Scientist: The target is a DUF1934 family protein from a Mollicutes bacterium, possibly just one domain of it: MSKIQINSILKTSNEVIKKEFMGIIIDNKIIYDEDKIKVTILLNKDQLKMKRETSDYCISFAFSNNCTSKCVYNVKKPNMVIYLNVETKCLIIDDNRIIIEYDLYQEKELIESVMFELMYEVIR

The starting binder is a nanobody, numbered sequentially along its chain: EVQLAESGGGLVEPGGSLRLSCAASGRLGGILFRGWGRQAPGKQRELVATITNADETGYVDSVKGRFTISRDNAKNTVYLQMNSLKPEDTAVYYCNAIRLRHLLNPEESWGQGTQVTVSS

Predicted complex (target, then binder):
């Protein structure tokens, strides 16, 4: 288990959001808090899974190059599950950098195109 | 942004019925679900009913079987049919929308509220 400094950039059609966090890395898993949101990222060679969880919701993604996948949005009260479609345009996983470009659909409607970059450094 | 306007609240006797309406305007694309919450005096606001774009509904146990959420897409309006009302249903009722701009930061919107009072 190692402590890490995280810098993230989220770009959408109308926004660029930059944030800094402190987190941990355990094997192939990154965990950090973004305010009240617990973020868990599981890294594999060609796939990235991300969970974003609050007391009210849990959102789960899987990203893999040239794949369409389901995003699972779980509302905790009342208990309800919503499925969204994610089209991964680009997934790059380097030693200290993750880049994800994806399109998000609800049914057949394009909701948003997103670029997400996460850079992290181990802290002694 | 989404603007939400509730109507249909009022005073009703136990066992009675009310129908709440919530019209949505503004930026409506990307709404995941609409819903109704309520806040009784001295309590936290709670979601009680939800509906998705696929007409899938969710209810908390305390209203299940008595309340029905529905929608009219042509009017961008959701409804809450409240039957068999009890004094414990007395609350300010708020309509709700969750709009997903991207999966990392969902946008929650609430209306101004409409009072429902159930008293003998």
């Amino acid at each position: 288990m190692s402590k890490i400094q995280i810098n993230s950039i989220l770009k959408t059609s109308n926004e660029v959001i930059k944030k800094e966090f402190m987190g941990i890395i355990i094997d192939n898993k990154i965990i950090y808090d973004e305010d009240k949101i617990k973020v868990t990222i599981l890294l594999n060679k060609d796939q990235l899974k991300m969970k974003r969880e609050t007391s009210d919701y849990c959102i789960s993604f899987a990203f893999s190059n040239n794949c369409t996948s389901k995003c699972v949005y779980n509302v905790k009260k009342p208990n309800m599950v919503i499925y969204l479609n994610v089209e991964t345009k680009c997934l790059i996983i380097d030693d200290n950098r993750i880049i994800i470009e994806y399109d998000l659909y609800q049914e057949k409607e394009l909701i948003e195109s997103v670029m997400f970059e996460l850079m992290y450094e181990v802290i002694r | 942004e989404v603007q939400l306007a509730e109507s249909g609240g009022g005073l009703v006797e136990p066992g009675g019925s009310l129908r709440l309406s919530c019209a949505a305007s503004g930026r409506l694309g990307g709404i995941l679900f609409r819903g109704w919450g309520r806040q009784a005096p001295g309590k936290q606001r709670e979601l009680v009913a939800t509906i998705t774009n696929a007409d899938e509904t969710g209810y908390v146990d305390s209203v299940k079987g008595r309340f029905t959420i529905s929608r009219d897409n042509a009017k961008n309006t959701v409804y809450l049919q409240m039957n068999s009302l009890k004094p414990e249903d007395t609350a300010v009722y708020y309509c709700n929308a969750i709009r997903l701009r991207h999966l990392l930061n969902p946008e929650e919107s609430w209306g101004q509220g409409t009072q429902v009072t159930v008293s003998s």

Colleague: None of these binders has been made or tested, so every structure and binding effect is a prediction.

Scientist: The binder's Asn105, in CDR3, has no steady contact with the target. If we make N105D, do we lose predicted affinity?

Colleague: No, it holds. Asp105 forms a salt bridge with the target's Arg52 but also sits near its negatively charged Glu34, so attraction and repulsion may cancel. The starting sequence remains the working design.

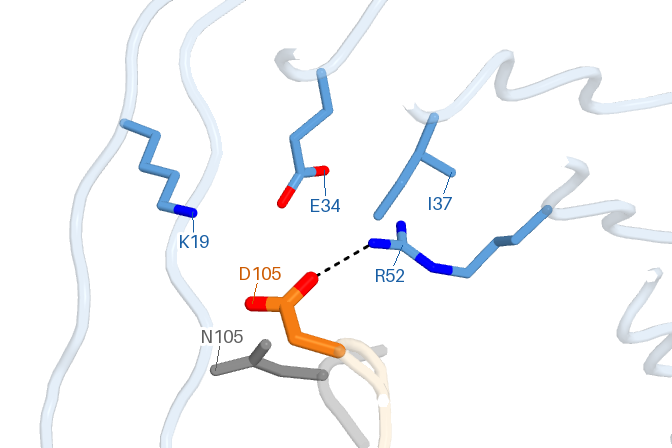
N105D beside the target's Glu34 and Arg52, with the old side chain gray, the new one orange and target residues blue. Dashes in these pictures mark polar contacts in a single prediction; the discussion ignores those that don't recur across predictions.

Scientist: Leu104 in CDR3 rests against the target's Arg52 and Phe61, and its backbone hydrogen-bonds to Arg52. Quick sanity check on L104Q: predicted gain, loss, or wash?

Colleague: Wash, so Leu104 stays. Glutamine instead touches and hydrogen-bonds to the target's Lys19, while the binder's Leu103 and Asn105 reach the target's Met50 and Tyr57, respectively. These contacts probably offset the lost ones.

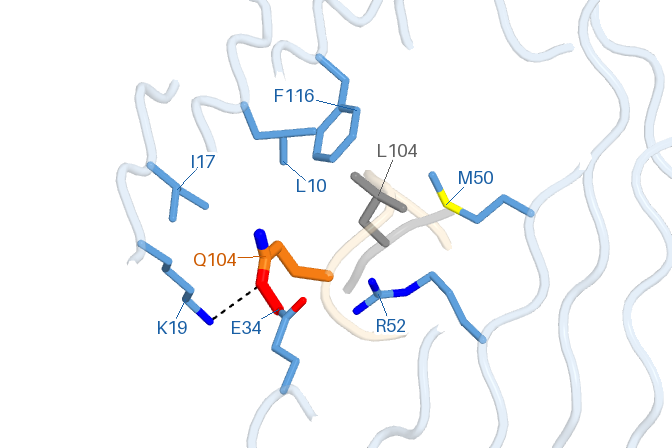
L104Q with the target's Lys19, Met50 and Arg52.

Scientist: Arg101 in CDR3 forms a salt bridge with the target's Glu15. True or false: R101T changes predicted binding very little.

Colleague: True. Threonine finds no steady partner, though the binder's Leu103 picks up the target's Ile17. The salt bridge may be worth little, as is common when charges are exposed to water. We keep Arg101.

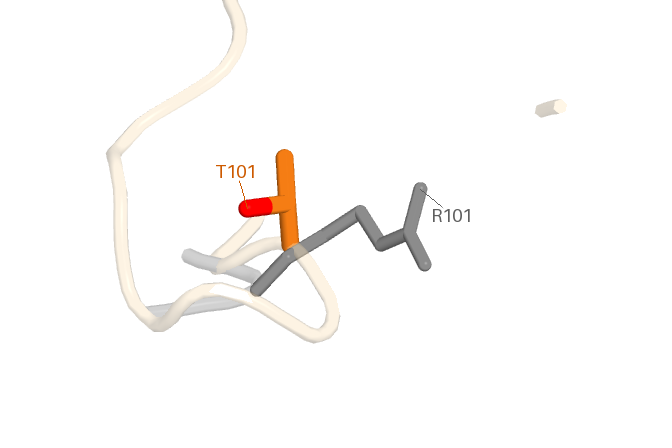
R101T, with the old binder laid onto the new pose and no target residue near enough to draw.

Scientist: Leu32 in CDR1 lies against the target's Tyr73 and Leu84. How does L32P change predicted affinity?

Colleague: It probably leaves it unchanged. Proline touches the target's Gln106 instead. In the binder, Leu100 loses the target's Leu104, but Ile98 takes up Tyr73, which may compensate. Leu32 stays.

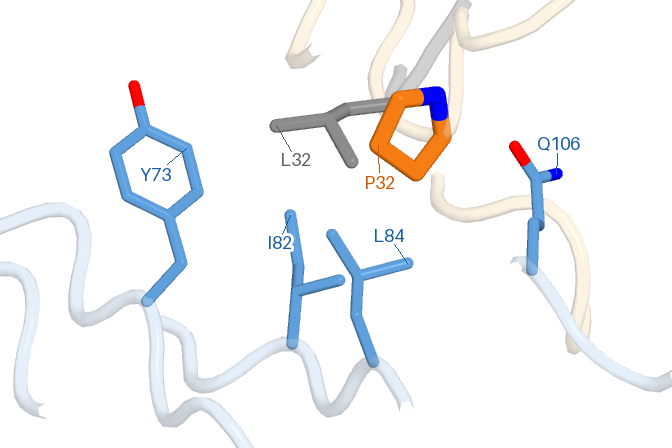
L32P with the target's Tyr73, Leu84 and Gln106.

Scientist: Tyr59 in CDR2 only grazes the target's Pro78. If we make Y59T, does modelled affinity fall?

Colleague: No, it is about the same. Threonine makes no lasting contact, and the ring apparently contributed little. The working design is unchanged.

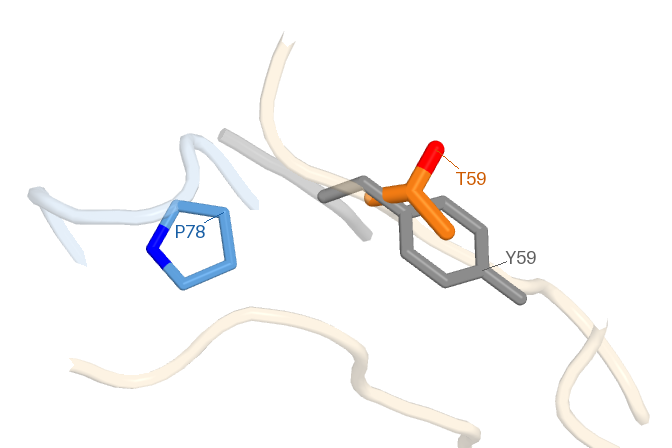
Y59T near the target's Pro78.

Scientist: Leu103 in CDR3 just brushes the target's Arg52 and Tyr102. Quick check on L103G: predicted gain, loss, or wash?

Colleague: Gain, and a large one. The Gly103 backbone hydrogen-bonds to the target's Tyr102, while the binder's Ile98 and Leu100 gain the target's Tyr73 and Ile59, respectively. Glycine allows backbone angles that leucine disfavors, which probably lets the loop settle closer. This variant becomes the working design.

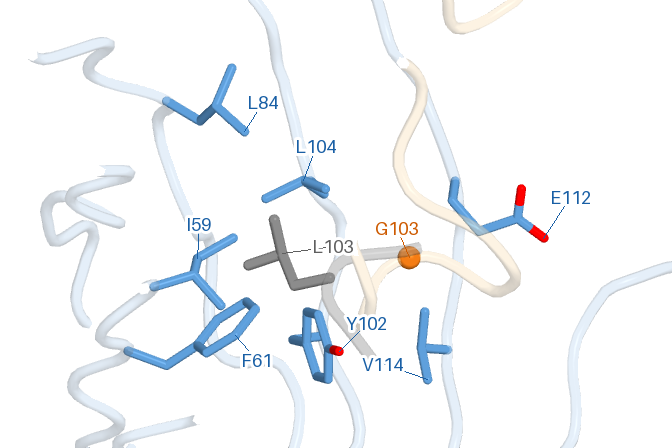
L103G with the target's Ile59, Phe61 and Tyr102.

Scientist: Gly58 in CDR2 makes only glancing contact with the target's Pro78. True or false: compared with the working design, G58A changes predicted binding very little.

Colleague: False; it improves. Alanine's methyl group sits against the Pro78 ring, probably filling a small nonpolar gap. We carry G58A forward alongside L103G.

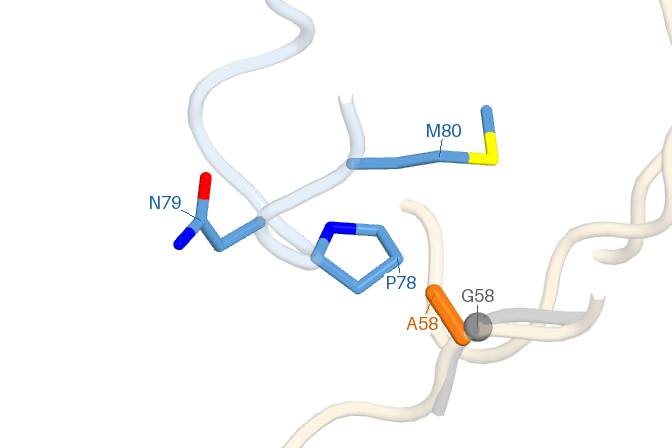
G58A with the target's Pro78, Asn79 and Met80.

Scientist: Back to the binder's Leu32, which still contacts the target's Tyr73 and Leu84. How does L32D change expected affinity?

Colleague: It probably lowers it sharply. Aspartate hydrogen-bonds to the target's Gln106 but gives up both nonpolar contacts. The binder's Phe33, Leu47 and Ile98 also lose partners, despite some new CDR3 contacts. A charge is likely a poor match for this hydrophobic patch, so we keep leucine.

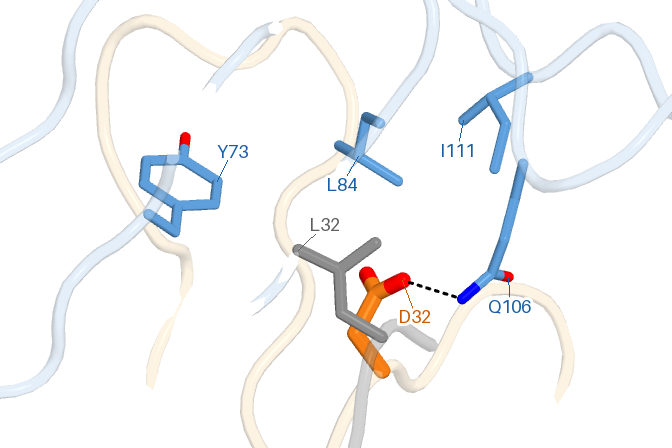
L32D with the target's Tyr73, Leu84 and Gln106.

Scientist: His102 in CDR3 touches the target's Leu10, Thr12, Glu15 and Ile17, and hydrogen-bonds to Glu15. If we make H102R, do we lose predicted affinity?

Colleague: No, it is kept. Arginine covers Leu10, Thr12 and Ile17 and forms a salt bridge with Glu15. Both residues seem able to combine surface contact with a polar bond to the acid. His102 stays.

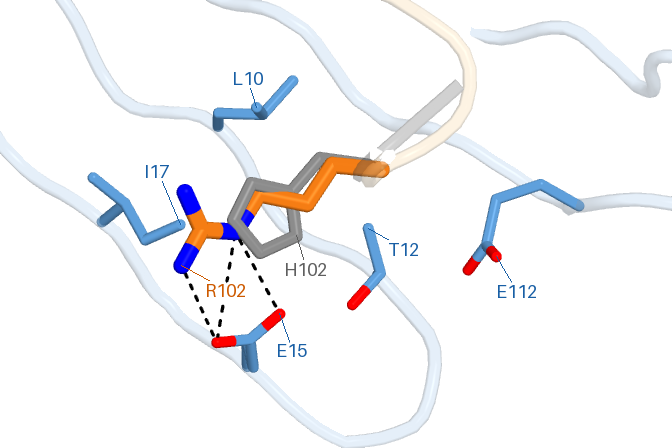
H102R with the target's Leu10, Thr12, Glu15 and Ile17.

Scientist: What about L32F, at the same binder leucine that meets the target's Tyr73 and Leu84: predicted gain, loss, or wash?

Colleague: A large loss. Phenylalanine keeps both contacts and adds the target's Ile82 and Ile111, plus a backbone hydrogen bond to Gln106. The binder's Leu47 and Asn53 gain contacts too. But its Phe33 loses the target's Tyr73 and Val75, and its Thr50 loses Pro78. The bulky ring may push its neighbors out of place, so Leu32 remains.

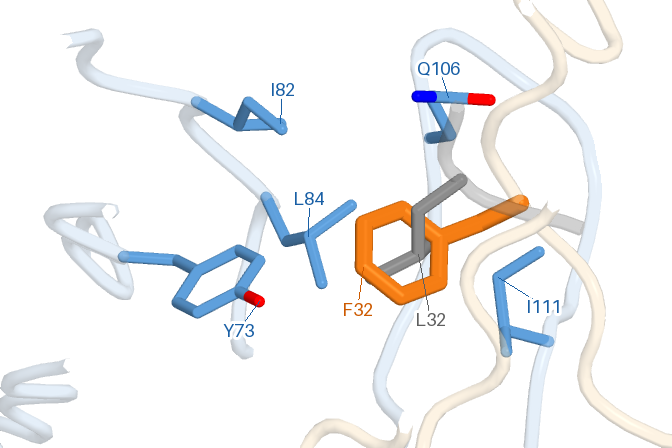
L32F with the target's Tyr73, Ile82, Leu84, Gln106 and Ile111.

Scientist: Pro106 in CDR3 nestles against the target's Tyr57 and Tyr73. True or false: P106L has little effect on modelled binding.

Colleague: False; it deteriorates greatly. Leucine keeps both tyrosines and adds the target's Ile59, and CDR3 gains polar bonds. However, the binder's Leu47, Ile98 and Leu100 lose the target's Pro78, Tyr73 and Ile59, respectively. Proline's rigidity probably holds the loop in a useful shape, and we keep it.

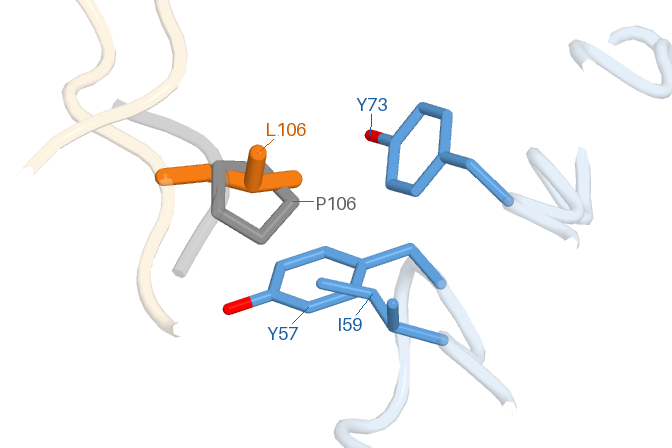
P106L with the target's Tyr57, Ile59 and Tyr73.

Scientist: In the working design, the binder's Leu104 contacts the target's Leu10, Arg52 and Phe61. How does L104V change predicted affinity?

Colleague: It probably lowers it. Valine retains only Arg52 and seems too short to reach the others. The longer glutamine was tolerated, though before L103G, so reach may matter more than hydrophobicity alone. We stay with leucine.

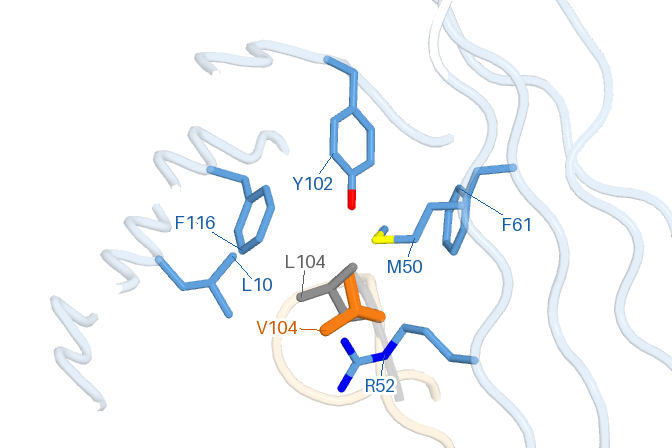
L104V with the target's Leu10, Arg52 and Phe61.

Scientist: Leu100 in CDR3 sits among the target's Ile59, Leu84 and Leu104. If we make L100Y, do we lose computed affinity?

Colleague: Yes, it falls steeply. Of those three, tyrosine keeps only Leu104. The CDR3 backbone gains hydrogen bonds to the target's Glu112 and Arg52, but the binder's His102 comes off the target's Leu10. A large ring with a polar tip probably fits this nonpolar site badly. Leu100 stays.

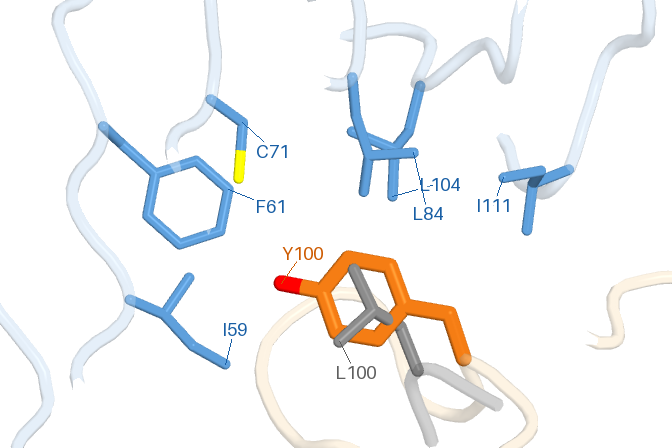
L100Y with the target's Ile59, Leu84 and Leu104.

Scientist: The binder's Ala58 rests on the target's Pro78. Sanity check on A58Y: predicted gain, loss, or wash?

Colleague: Loss, by a wide margin. Tyrosine still touches Pro78, but the binder's Thr50 loses the target's Pro78 and Met80, and its Val60 loses Lys77. Where a methyl group fits, a ring likely props the surfaces apart. We keep alanine.

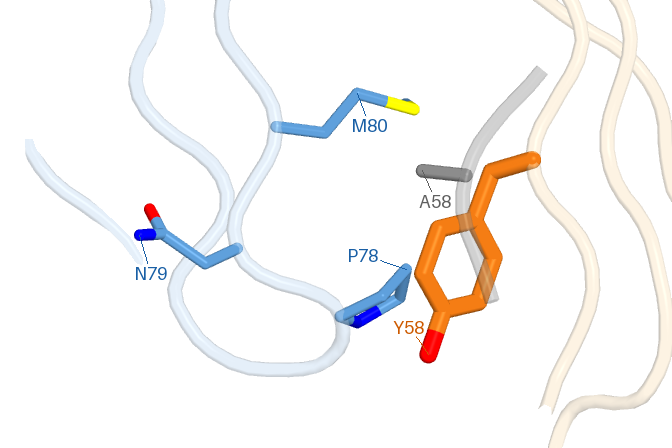
A58Y with the target's Pro78, Asn79 and Met80.

Scientist: Phe33 in CDR1 contacts the target's Tyr73, Val75, Met80 and Ile82. True or false: F33I changes predicted binding very little.

Colleague: False; it improves. Isoleucine keeps all but Val75. The binder's Pro106 gains the target's Ile59, while its Leu47 loses Pro78. A smaller hydrophobic residue may seat better, though the contacts alone don't explain the gain. F33I joins the working design.

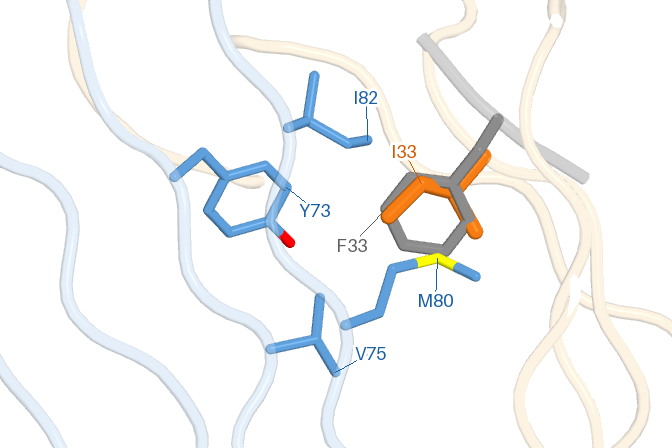
F33I with the target's Tyr73, Val75, Met80 and Ile82.

Scientist: Which design is best overall?

Colleague: The one carrying F33I, G58A and L103G. It has a confidently modelled interface and is predicted to bind far better than the start: EVQLAESGGGLVEPGGSLRLSCAASGRLGGILIRGWGRQAPGKQRELVATITNADETAYVDSVKGRFTISRDNAKNTVYLQMNSLKPEDTAVYYCNAIRLRHGLNPEESWGQGTQVTVSS

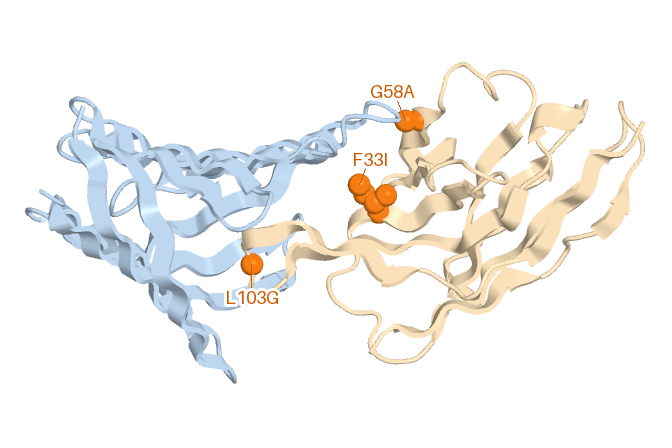
The final complex, with the target pale blue, the binder pale orange and the side chains changed from the start as orange spheres.

Scientist: So what does this target want from a binder?

Colleague: The predictions favor medium-sized aliphatic side chains on its hydrophobic strands. That means binder Leu32 and Ile33 over the target's Tyr73, Met80, Ile82 and Leu84, binder Leu100 against its Ile59, Leu84 and Leu104, and binder Leu104 reaching its Leu10 and Phe61. At the target's Pro78 loop, they favor a small alanine at binder position 58, supported by Thr50 and Val60.

In CDR3, they favor glycine at 103 for a backbone bond to the target's Tyr102, proline at 106 against its tyrosines, and histidine or arginine at 102 beside its Glu15. Binder positions 59, 101 and 105 look tolerant, and adding a salt bridge brings no clear predicted benefit.

They argue against aromatic rings at binder positions 32, 58 and 100, a negative charge at 32, a shorter side chain at 104, and leucine at 106. Extra contacts at one position seem to be a poor trade when neighboring residues lose theirs.